# Changing a nanobody against a Moorena mRNA interferase

Our target is an mRNA interferase from Moorena: MVAIPKQFEVYLVCLDPTIGFEIKKTRPCVIISPNEMNKYIKTVIIAPMTTAKRNYPTRVNLTFKGKEAQVVLDQIRTIDKSRLINKLGKLPEEIGNQVVDTLVEMFSRD

Our starting binder is a nanobody: QVQLQESGGGLVQAGGSLRLSCAASGRLDNVILVGWFRQAPGKEREFVAAIFTGSGRTKYVDSVKGRFTISRDNSKNTVYLEMNSLKPEDTAVYYCGALEIPFGEIDIEKDYDYWGQGTQVTVSS

Modelled complex:
Amino acid sequence: MVAIPKQFEVYLVCLDPTIGFEIKKTRPCVIISPNEMNKYIKTVIIAPMTTAKRNYPTRVNLTFKGKEAQVVLDQIRTIDKSRLINKLGKLPEEIGNQVVDTLVEMFSRD
Amino acid sequence: QVQLQESGGGLVQAGGSLRLSCAASGRLDNVILVGWFRQAPGKEREFVAAIFTGSGRTKYVDSVKGRFTISRDNSKNTVYLEMNSLKPEDTAVYYCGALEIPFGEIDIEKDYDYWGQGTQVTVSS
């Protein structure tokens, strides 16, 4: 049985168009969906990670596994849990807090 | 910062078996994928098989499915390629490659960060 993914865990994610057929294209992503969703629903909500540095308010900077990276909150998406290949780690608590604060601001009323 | 050393190559008759080893050393904390590739004379290097270090999930090129098995010994930082029912077409220099955590889209059949020196496999009729 695959462990239930937790909020702010980082996974290598399969991006290929057909689920379960072949793994070819992959990218690291952080789970942003809450643990209640992650426990009961077949999908999770993710944000990709990148080393490209853009000065956008929707990006959260961090050092992860010795590399400077950004969590890309302007590119969130829903994926099937079967696309989660490897757990790579988890965001530090303070970075997770920044992710949540940024998401709240992004979706606040104009 | 990752070094890879292949071993186990040699001369074998068609139908025979070999086991290749890829020993990894250095800073392995961020290695998430190890793959085997091969290059026959006059051809480009081609993907053979890969294993994800966390999940243990594997992928094979169609021409080796059912004949080759990739596996990993976590305690020794070594990845194996068990090659059975070998054919003359399997003759090549076999290379292992390792991929660290990427921060963009990658193709697991091509985009590796570190490579070994290779080990020769020769399959005679």
């Amino acid at each position: 049985m695959v462990a239930i993914p937790k909020q702010f865990e980082v996974y290598l994610v399969c991006l290929d168009p057909t689920i379960g057929f072949e793994i070819k294209k992959t990218r690291p992503c952080v789970i942003i969906s809450p643990n209640e969703m992650n426990k009961y629903i077949k999908t999770v909500i993710i944000a990709p990670m990148t080393t490209a540095k853009r000065n956008y308010p929707t990006r959260v900077n961090l050092t992860f596994k010795g590399k400077e990276a950004q969590v890309v909150l302007d590119q969130i998406r829903t994926i099937d849990k079967s696309r989660l290949i490897n757990k790579l780690g988890k965001l530090p608590e303070e970075i997770g807090n920044q992710v949540v604060d940024t998401l709240v601001e992004m979706f606040s009323r104009d | 910062q990752v070094q890879l050393q292949e071993s186990g190559g040699g001369l074998v008759q068609a139908g025979g078996s070999l086991r290749l080893s890829c020993a990894a050393s250095g800073r392995l904390d961020n290695v998430i994928l190890v793959g085997w590739f091969r290059q026959a004379p006059g051809k480009e290097r081609e993907f053979v098989a890969a294993i994800f270090t966390g999940s243990g999930r594997t992928k094979y090129v169609d021409s080796v499915k059912g004949r080759f098995t990739i596996s990993r010994d976590n305690s020794k930082n070594t990845v194996y390629l068990e090659m059975n029912s070998l054919k003359p077409e399997d003759t090549a220099v076999y290379y292992c490659g390792a991929l660290e955590i990427p921060f963009g889209e990658i193709d697991i059949e091509k985009d590796y960060d570190y490579w070994g020196q290779g080990t020769q496999v020769t399959v005679s009729s």

We number each chain sequentially, without an antibody numbering scheme. Every structure and binding effect here comes from computation, not experiment.

Here is the site. The binder's CDR2 rests on target L12, I23, I85 and N86. Its CDR3 runs along target K24 to T26, pairing backbone with backbone, and sets F103 among target M49, T50, T51, F64, K67 and A69. CDR1 reaches target K65 and L88. Each candidate is built from and compared with the best so far, which we call the working design.

## I108V

Let's talk about I108V, in CDR3. It leaves predicted binding about the same. Isoleucine packs against target I23 and K24 and shares a backbone hydrogen bond with K24. The shorter valine makes no lasting contact, but binder R57 gains hydrogen bonds to the backbone of target S82 and L84, which may compensate. We keep the starting design.

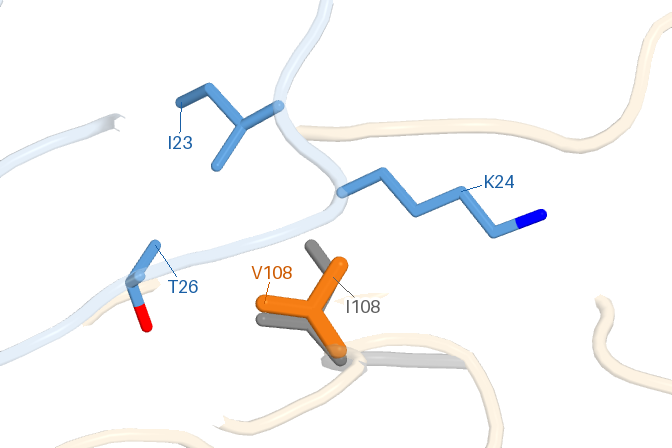
I108V near target I23, K24 and T26, with the old side chain gray, the new one orange and target residues blue. Throughout, dashed lines are the polar contacts of just the one model drawn; only those that persist from model to model count as bonds in the text.

## I32T

The short version for I32T: likely worse binding. This CDR1 isoleucine lies against target L88, and with threonine the complex cannot be modelled reliably. A smaller, polar side chain probably suits that greasy neighbor poorly. Isoleucine stays.

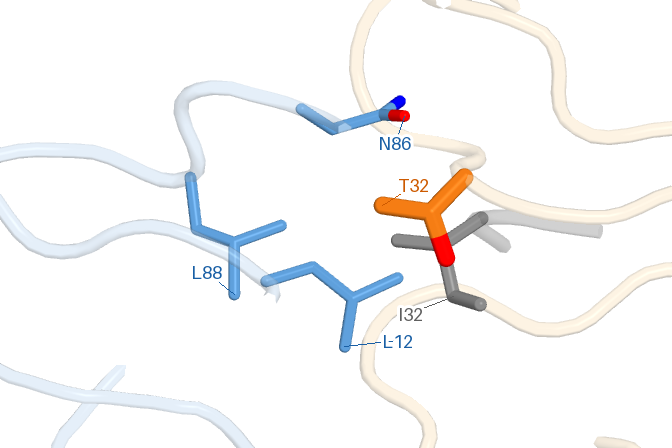
I32T beside target L12, N86 and L88.

## S55R and R57K

For binding to the target, S55R with R57K is predicted to be harmful. In CDR2, S55 hydrogen-bonds to target N86 and the backbone of I85, while R57 leans on target I23 and I85. The candidate finds no convincing placement. Arginine may be too bulky for the serine's spot, but we can't separate the changes, and we keep neither.

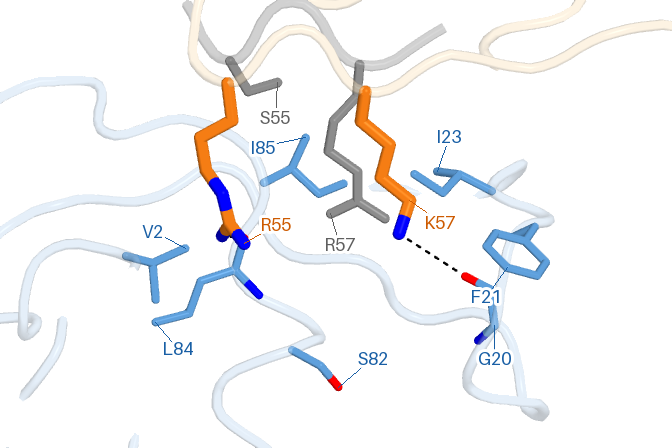
S55R and R57K, with target I23, S82, L84 and I85.

## E105Q

Predicted binding, given E105Q, stays about level. The CDR3 glutamate packs on target L15 and K25; glutamine retains only K25, and binder F103 loses touch with target T50. The negative charge seems dispensable here, but removing it gains nothing, so we move on without it.

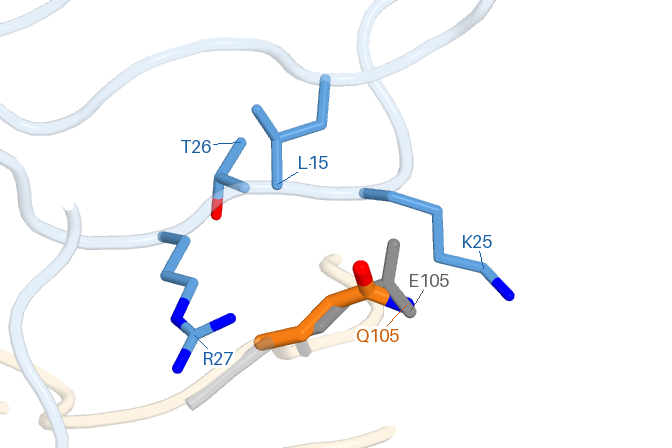
E105Q near target L15, K25, T26 and R27.

## D107E

Let's talk about D107E. It makes little difference to modelled binding. This CDR3 aspartate lies against target K24 and K25, forming a salt bridge with K25. The longer glutamate holds neither. Elsewhere, hydrogen bonds rearrange, perhaps offsetting the loss: binder T53 gains one to target N86, while S55 loses one to target I85. Aspartate stays.

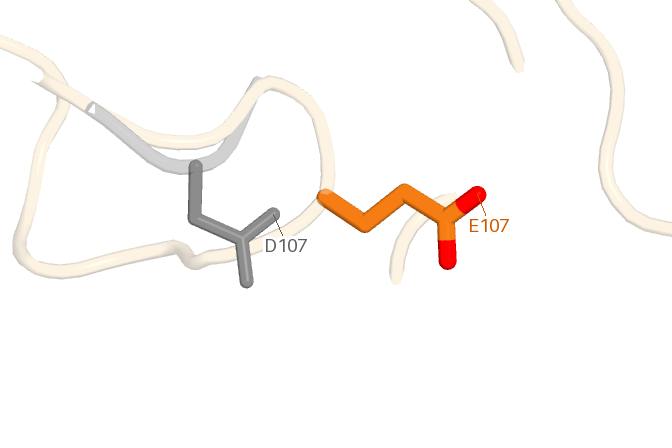
D107E, with the old binder laid onto the new pose and no target residue close enough to draw.

## L99I and E100D

The short version for L99I with E100D: likely better binding. Both sit in CDR3, and position 99 has no stable target contact before or after. E100 only grazes target K67, whereas the shorter D100 forms a salt bridge with it. Binder I101 and I32 also gain backbone hydrogen bonds, to target K67 and N86 respectively. The charge pairing is a plausible explanation, though neither change is tested alone. We carry both into the working design.

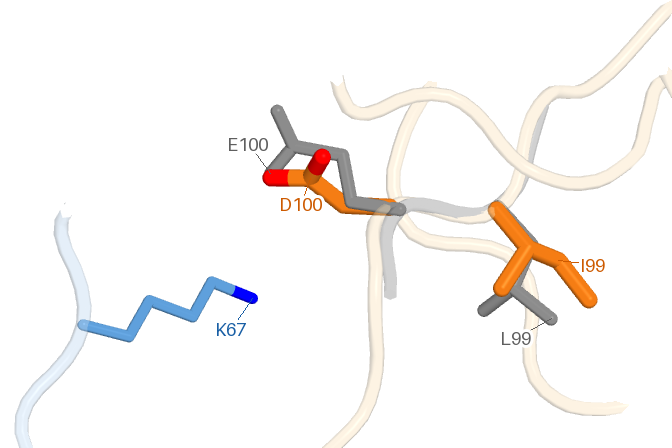
E100D and L99I, with target K67.

## I108V on the new background

For binding to the target, I108V is now predicted to be very harmful. Isoleucine still grips target I23 and K24, and the valine version has no dependable pose. The old contacts don't explain why the same change was tolerated earlier; its effect appears to depend on the surrounding sequence. We leave it out.

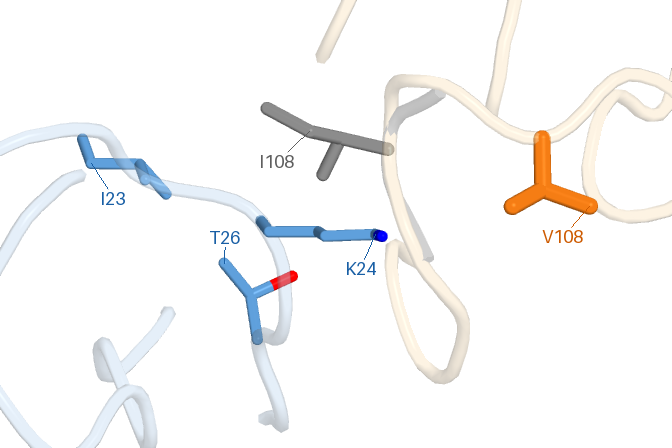
I108V laid onto the earlier design's pose, near target I23, K24 and T26.

## F52M and D107R

Predicted binding, given F52M and D107R, drops sharply. Binder F52 nestles among target L12, I23, I85 and N86, and D107 sits against target K24 and K25. No trustworthy complex emerges. Methionine gives up a broad ring, and arginine brings positive charge toward lysines; either could be responsible. Neither is kept.

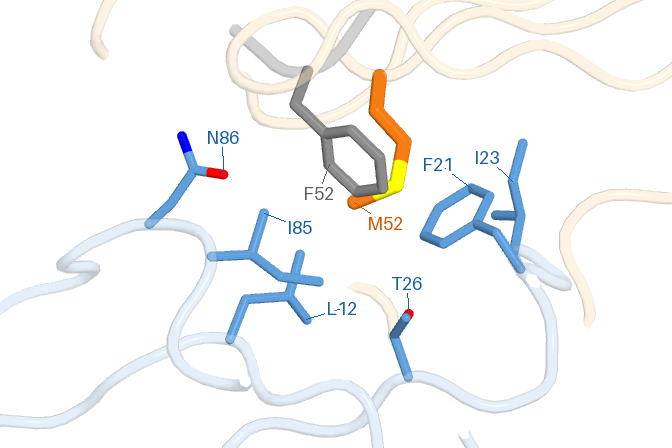
F52M among target L12, I23, I85 and N86.

## I32V and I108V

Let's talk about I32V with I108V. The pair badly hurts predicted binding, leaving the pose uncertain. In the working design, I32 packs on target L12 and its backbone bonds to target N86, while I108 holds target I23 and K24. Since I108V alone is already so costly, we learn little about I32V. We discard both.

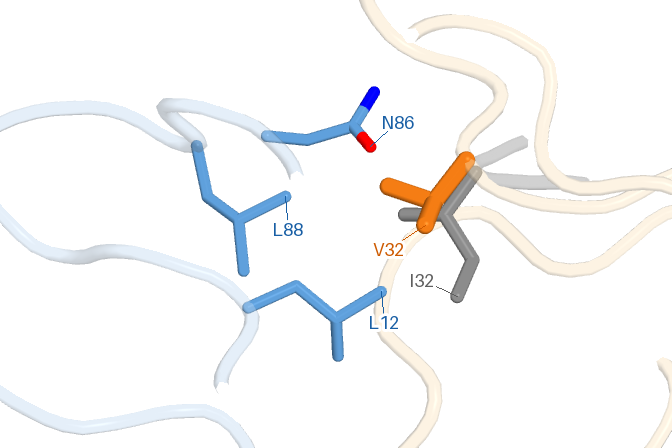
I32V beside target L12, N86 and L88.

## G104E and I108V

The short version for G104E with I108V: likely little change. The CDR3 glycine only brushes the target, but glutamate hydrogen-bonds to target T50, T51 and the backbone of A52. V108 holds target K24, though not I23, while binder D100 and I101 lose their bonds to target K67. Glutamate appears to offset the valine's cost, perhaps by anchoring the loop. With no net gain, the working design stands.

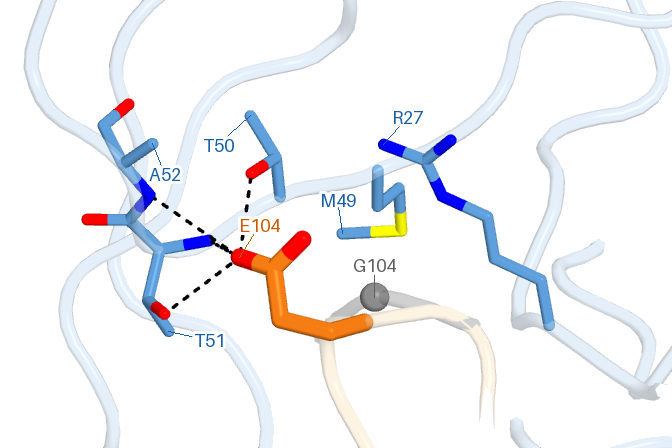
G104E near target M49, T50, T51 and A52.

## G54L

For binding to the target, G54L is expected to be harmful. This CDR2 glycine just skims target N86, and with leucine the placement becomes unreliable. Leucine may crowd the spot, or the loop may need glycine's backbone freedom. Glycine stays.

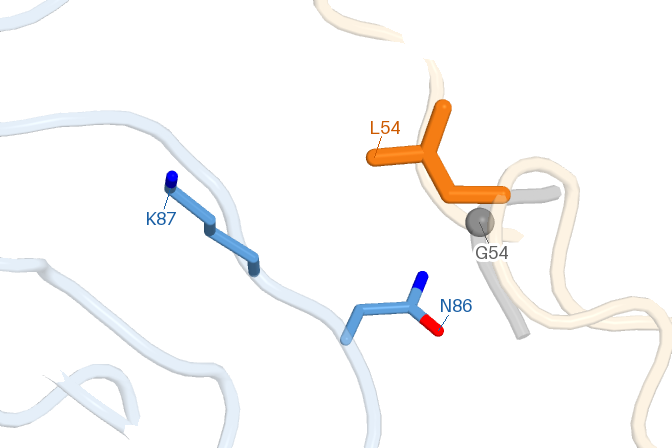
G54L next to target N86 and K87.

## G54L and I101P

Predicted binding, given G54L and I101P, falls steeply, and no clear pose remains. Besides the glycine near target N86, we replace I101, which packs on target K65 and bonds through its backbone to target K67. Proline stiffens a backbone and lacks its amide hydrogen, so it may add to the harm from G54L. We keep neither.

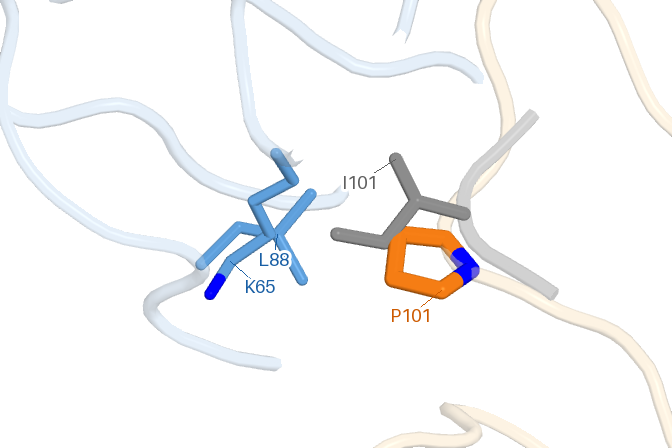
I101P near target K65 and L88.

## I106T and I108V

Let's talk about I106T with I108V. Together they greatly weaken predicted binding. These CDR3 isoleucines pair with the backbone of target T26 and K24 respectively, and the candidate has no credible binding arrangement. I108V could account for that by itself, so threonine's effect remains unknown. Both isoleucines stay.

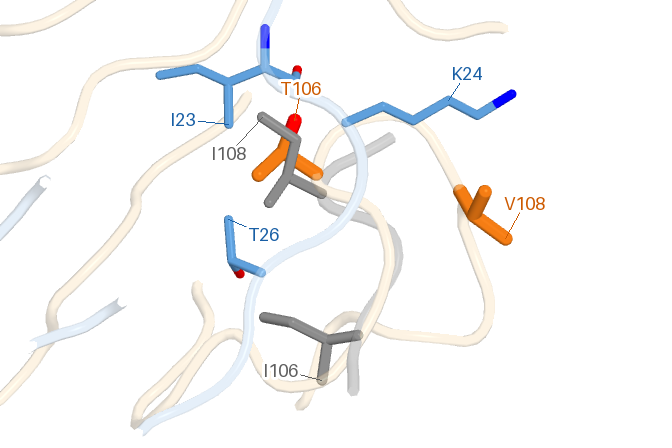
I108V and I106T laid onto the earlier design's pose, near target I23, K24 and T26.

## I101L

The short version for I101L: likely about the same binding. Leucine preserves the packing on target K65 and the backbone bond to target K67, and also reaches target F64 and L88. Binder E105 gains a salt bridge with target K25. Either hydrophobic shape seems to fit, and the added contacts bring no clear benefit, so we retain isoleucine.

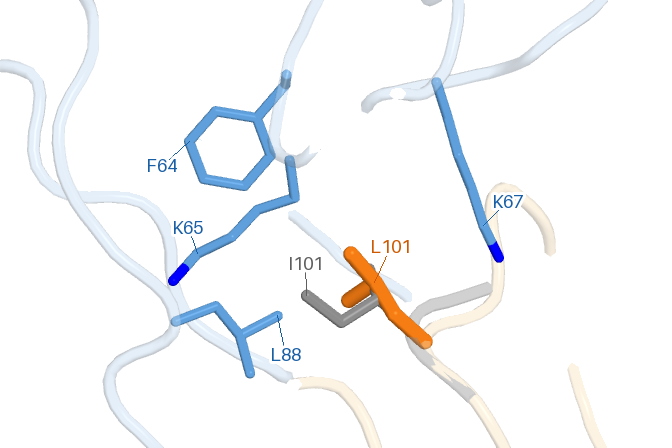
I101L among target F64, K65, K67 and L88.

## S55T and I108L

For binding to the target, S55T with I108L is modelled as very harmful. S55 hydrogen-bonds to target N86, and I108 lies against target I23 and K24. Both changes look conservative, yet the pose is no longer dependable. Altered branching could spoil a close fit at either site. We set both aside.

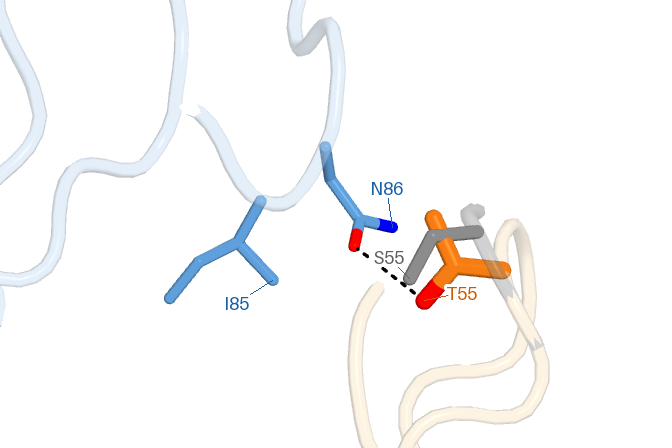
S55T beside target I85 and N86.

## F52R

Predicted binding, given F52R, plunges. Phenylalanine covers target L12, I23, I85 and N86, and with arginine we get no reliable complex. This change comes alone, so it points directly at position 52: a largely hydrophobic patch probably favors the ring over a charged side chain. Phenylalanine stays.

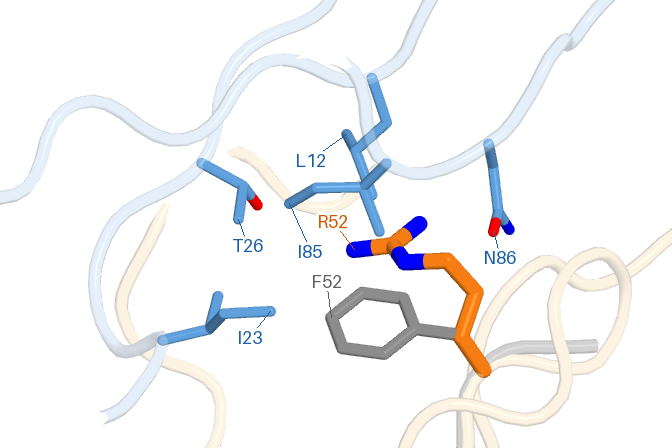
F52R laid onto the earlier design's pose, among target L12, I23, I85 and N86.

## R57H and I106L

Let's talk about R57H with I106L. The pair severely hurts predicted binding and leaves the placement in doubt. R57 packs on target I23, and I106 pairs with the backbone of target T26. Histidine has less reach, and leucine is less inclined to an extended backbone, but we can't tell which matters. Neither goes forward.

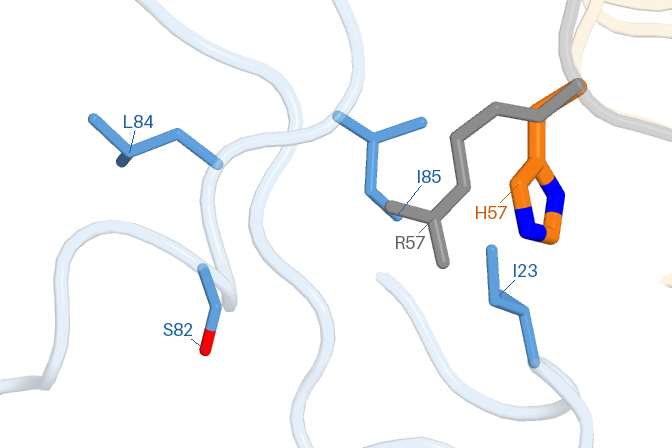
R57H laid onto the earlier design's pose, near target I23, S82, L84 and I85.

## P102H

The short version for P102H: likely much better binding. This CDR3 proline packs on target P28, whereas histidine only grazes target P28 and T51, so direct contact doesn't explain the gain. Look along the loop: binder G104 now pairs with the backbone of target M49, and I106 gains a backbone hydrogen bond to target T26, although E105 loses target L15. Removing proline's constraint may let the loop settle more closely. We keep this change.

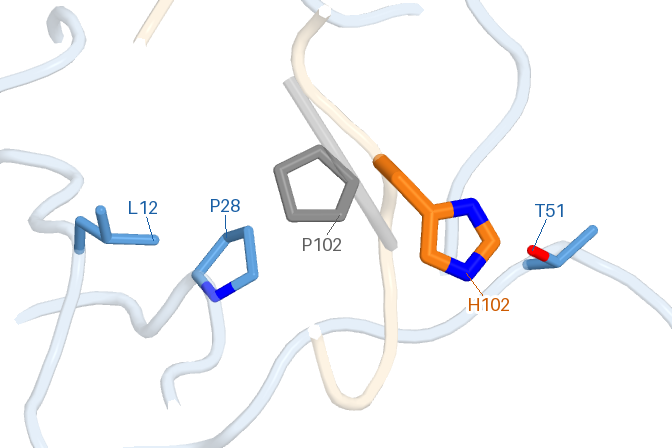
P102H near target L12, P28 and T51.

## What this target wants

The best design carries L99I, E100D and P102H, and is predicted to bind far better than the start, with a confidently modelled interface: QVQLQESGGGLVQAGGSLRLSCAASGRLDNVILVGWFRQAPGKEREFVAAIFTGSGRTKYVDSVKGRFTISRDNSKNTVYLEMNSLKPEDTAVYYCGAIDIHFGEIDIEKDYDYWGQGTQVTVSS

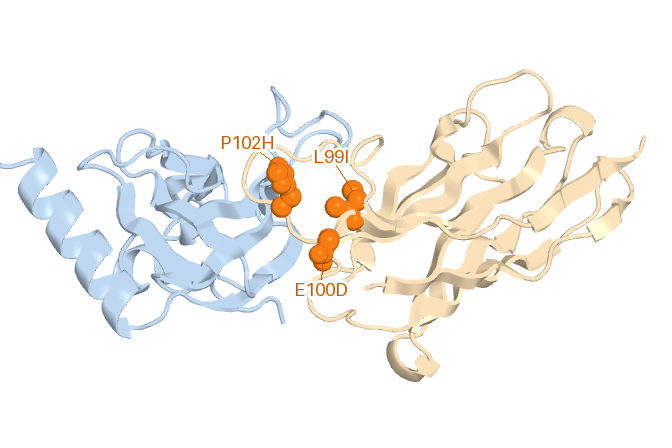
The final complex, with the target pale blue, the binder pale orange and side chains that differ from the start as orange spheres.

The predictions favor hydrophobic side chains at the main packing sites: binder F52 on target L12, I23 and I85, with I32 alongside, and isoleucine or leucine at 101. Binder F103 sits among target M49, F64 and A69, though it is never varied. Near target N86, the models favor keeping the small G54 and the hydrogen-bonding S55.

They also favor a CDR3 that pairs its backbone with target K24, T26 and M49, through binder I108, I106 and G104, and that has histidine over proline at 102. Aspartates at 100 and 107 complement target K67 and K25, although the salt bridge from 107 appears expendable.

The changes they warn against are arginine at 52, threonine at 32, leucine at 54 and, depending on background, valine at 108. Around this site, how the loop lies seems to matter more than simply adding side-chain contacts.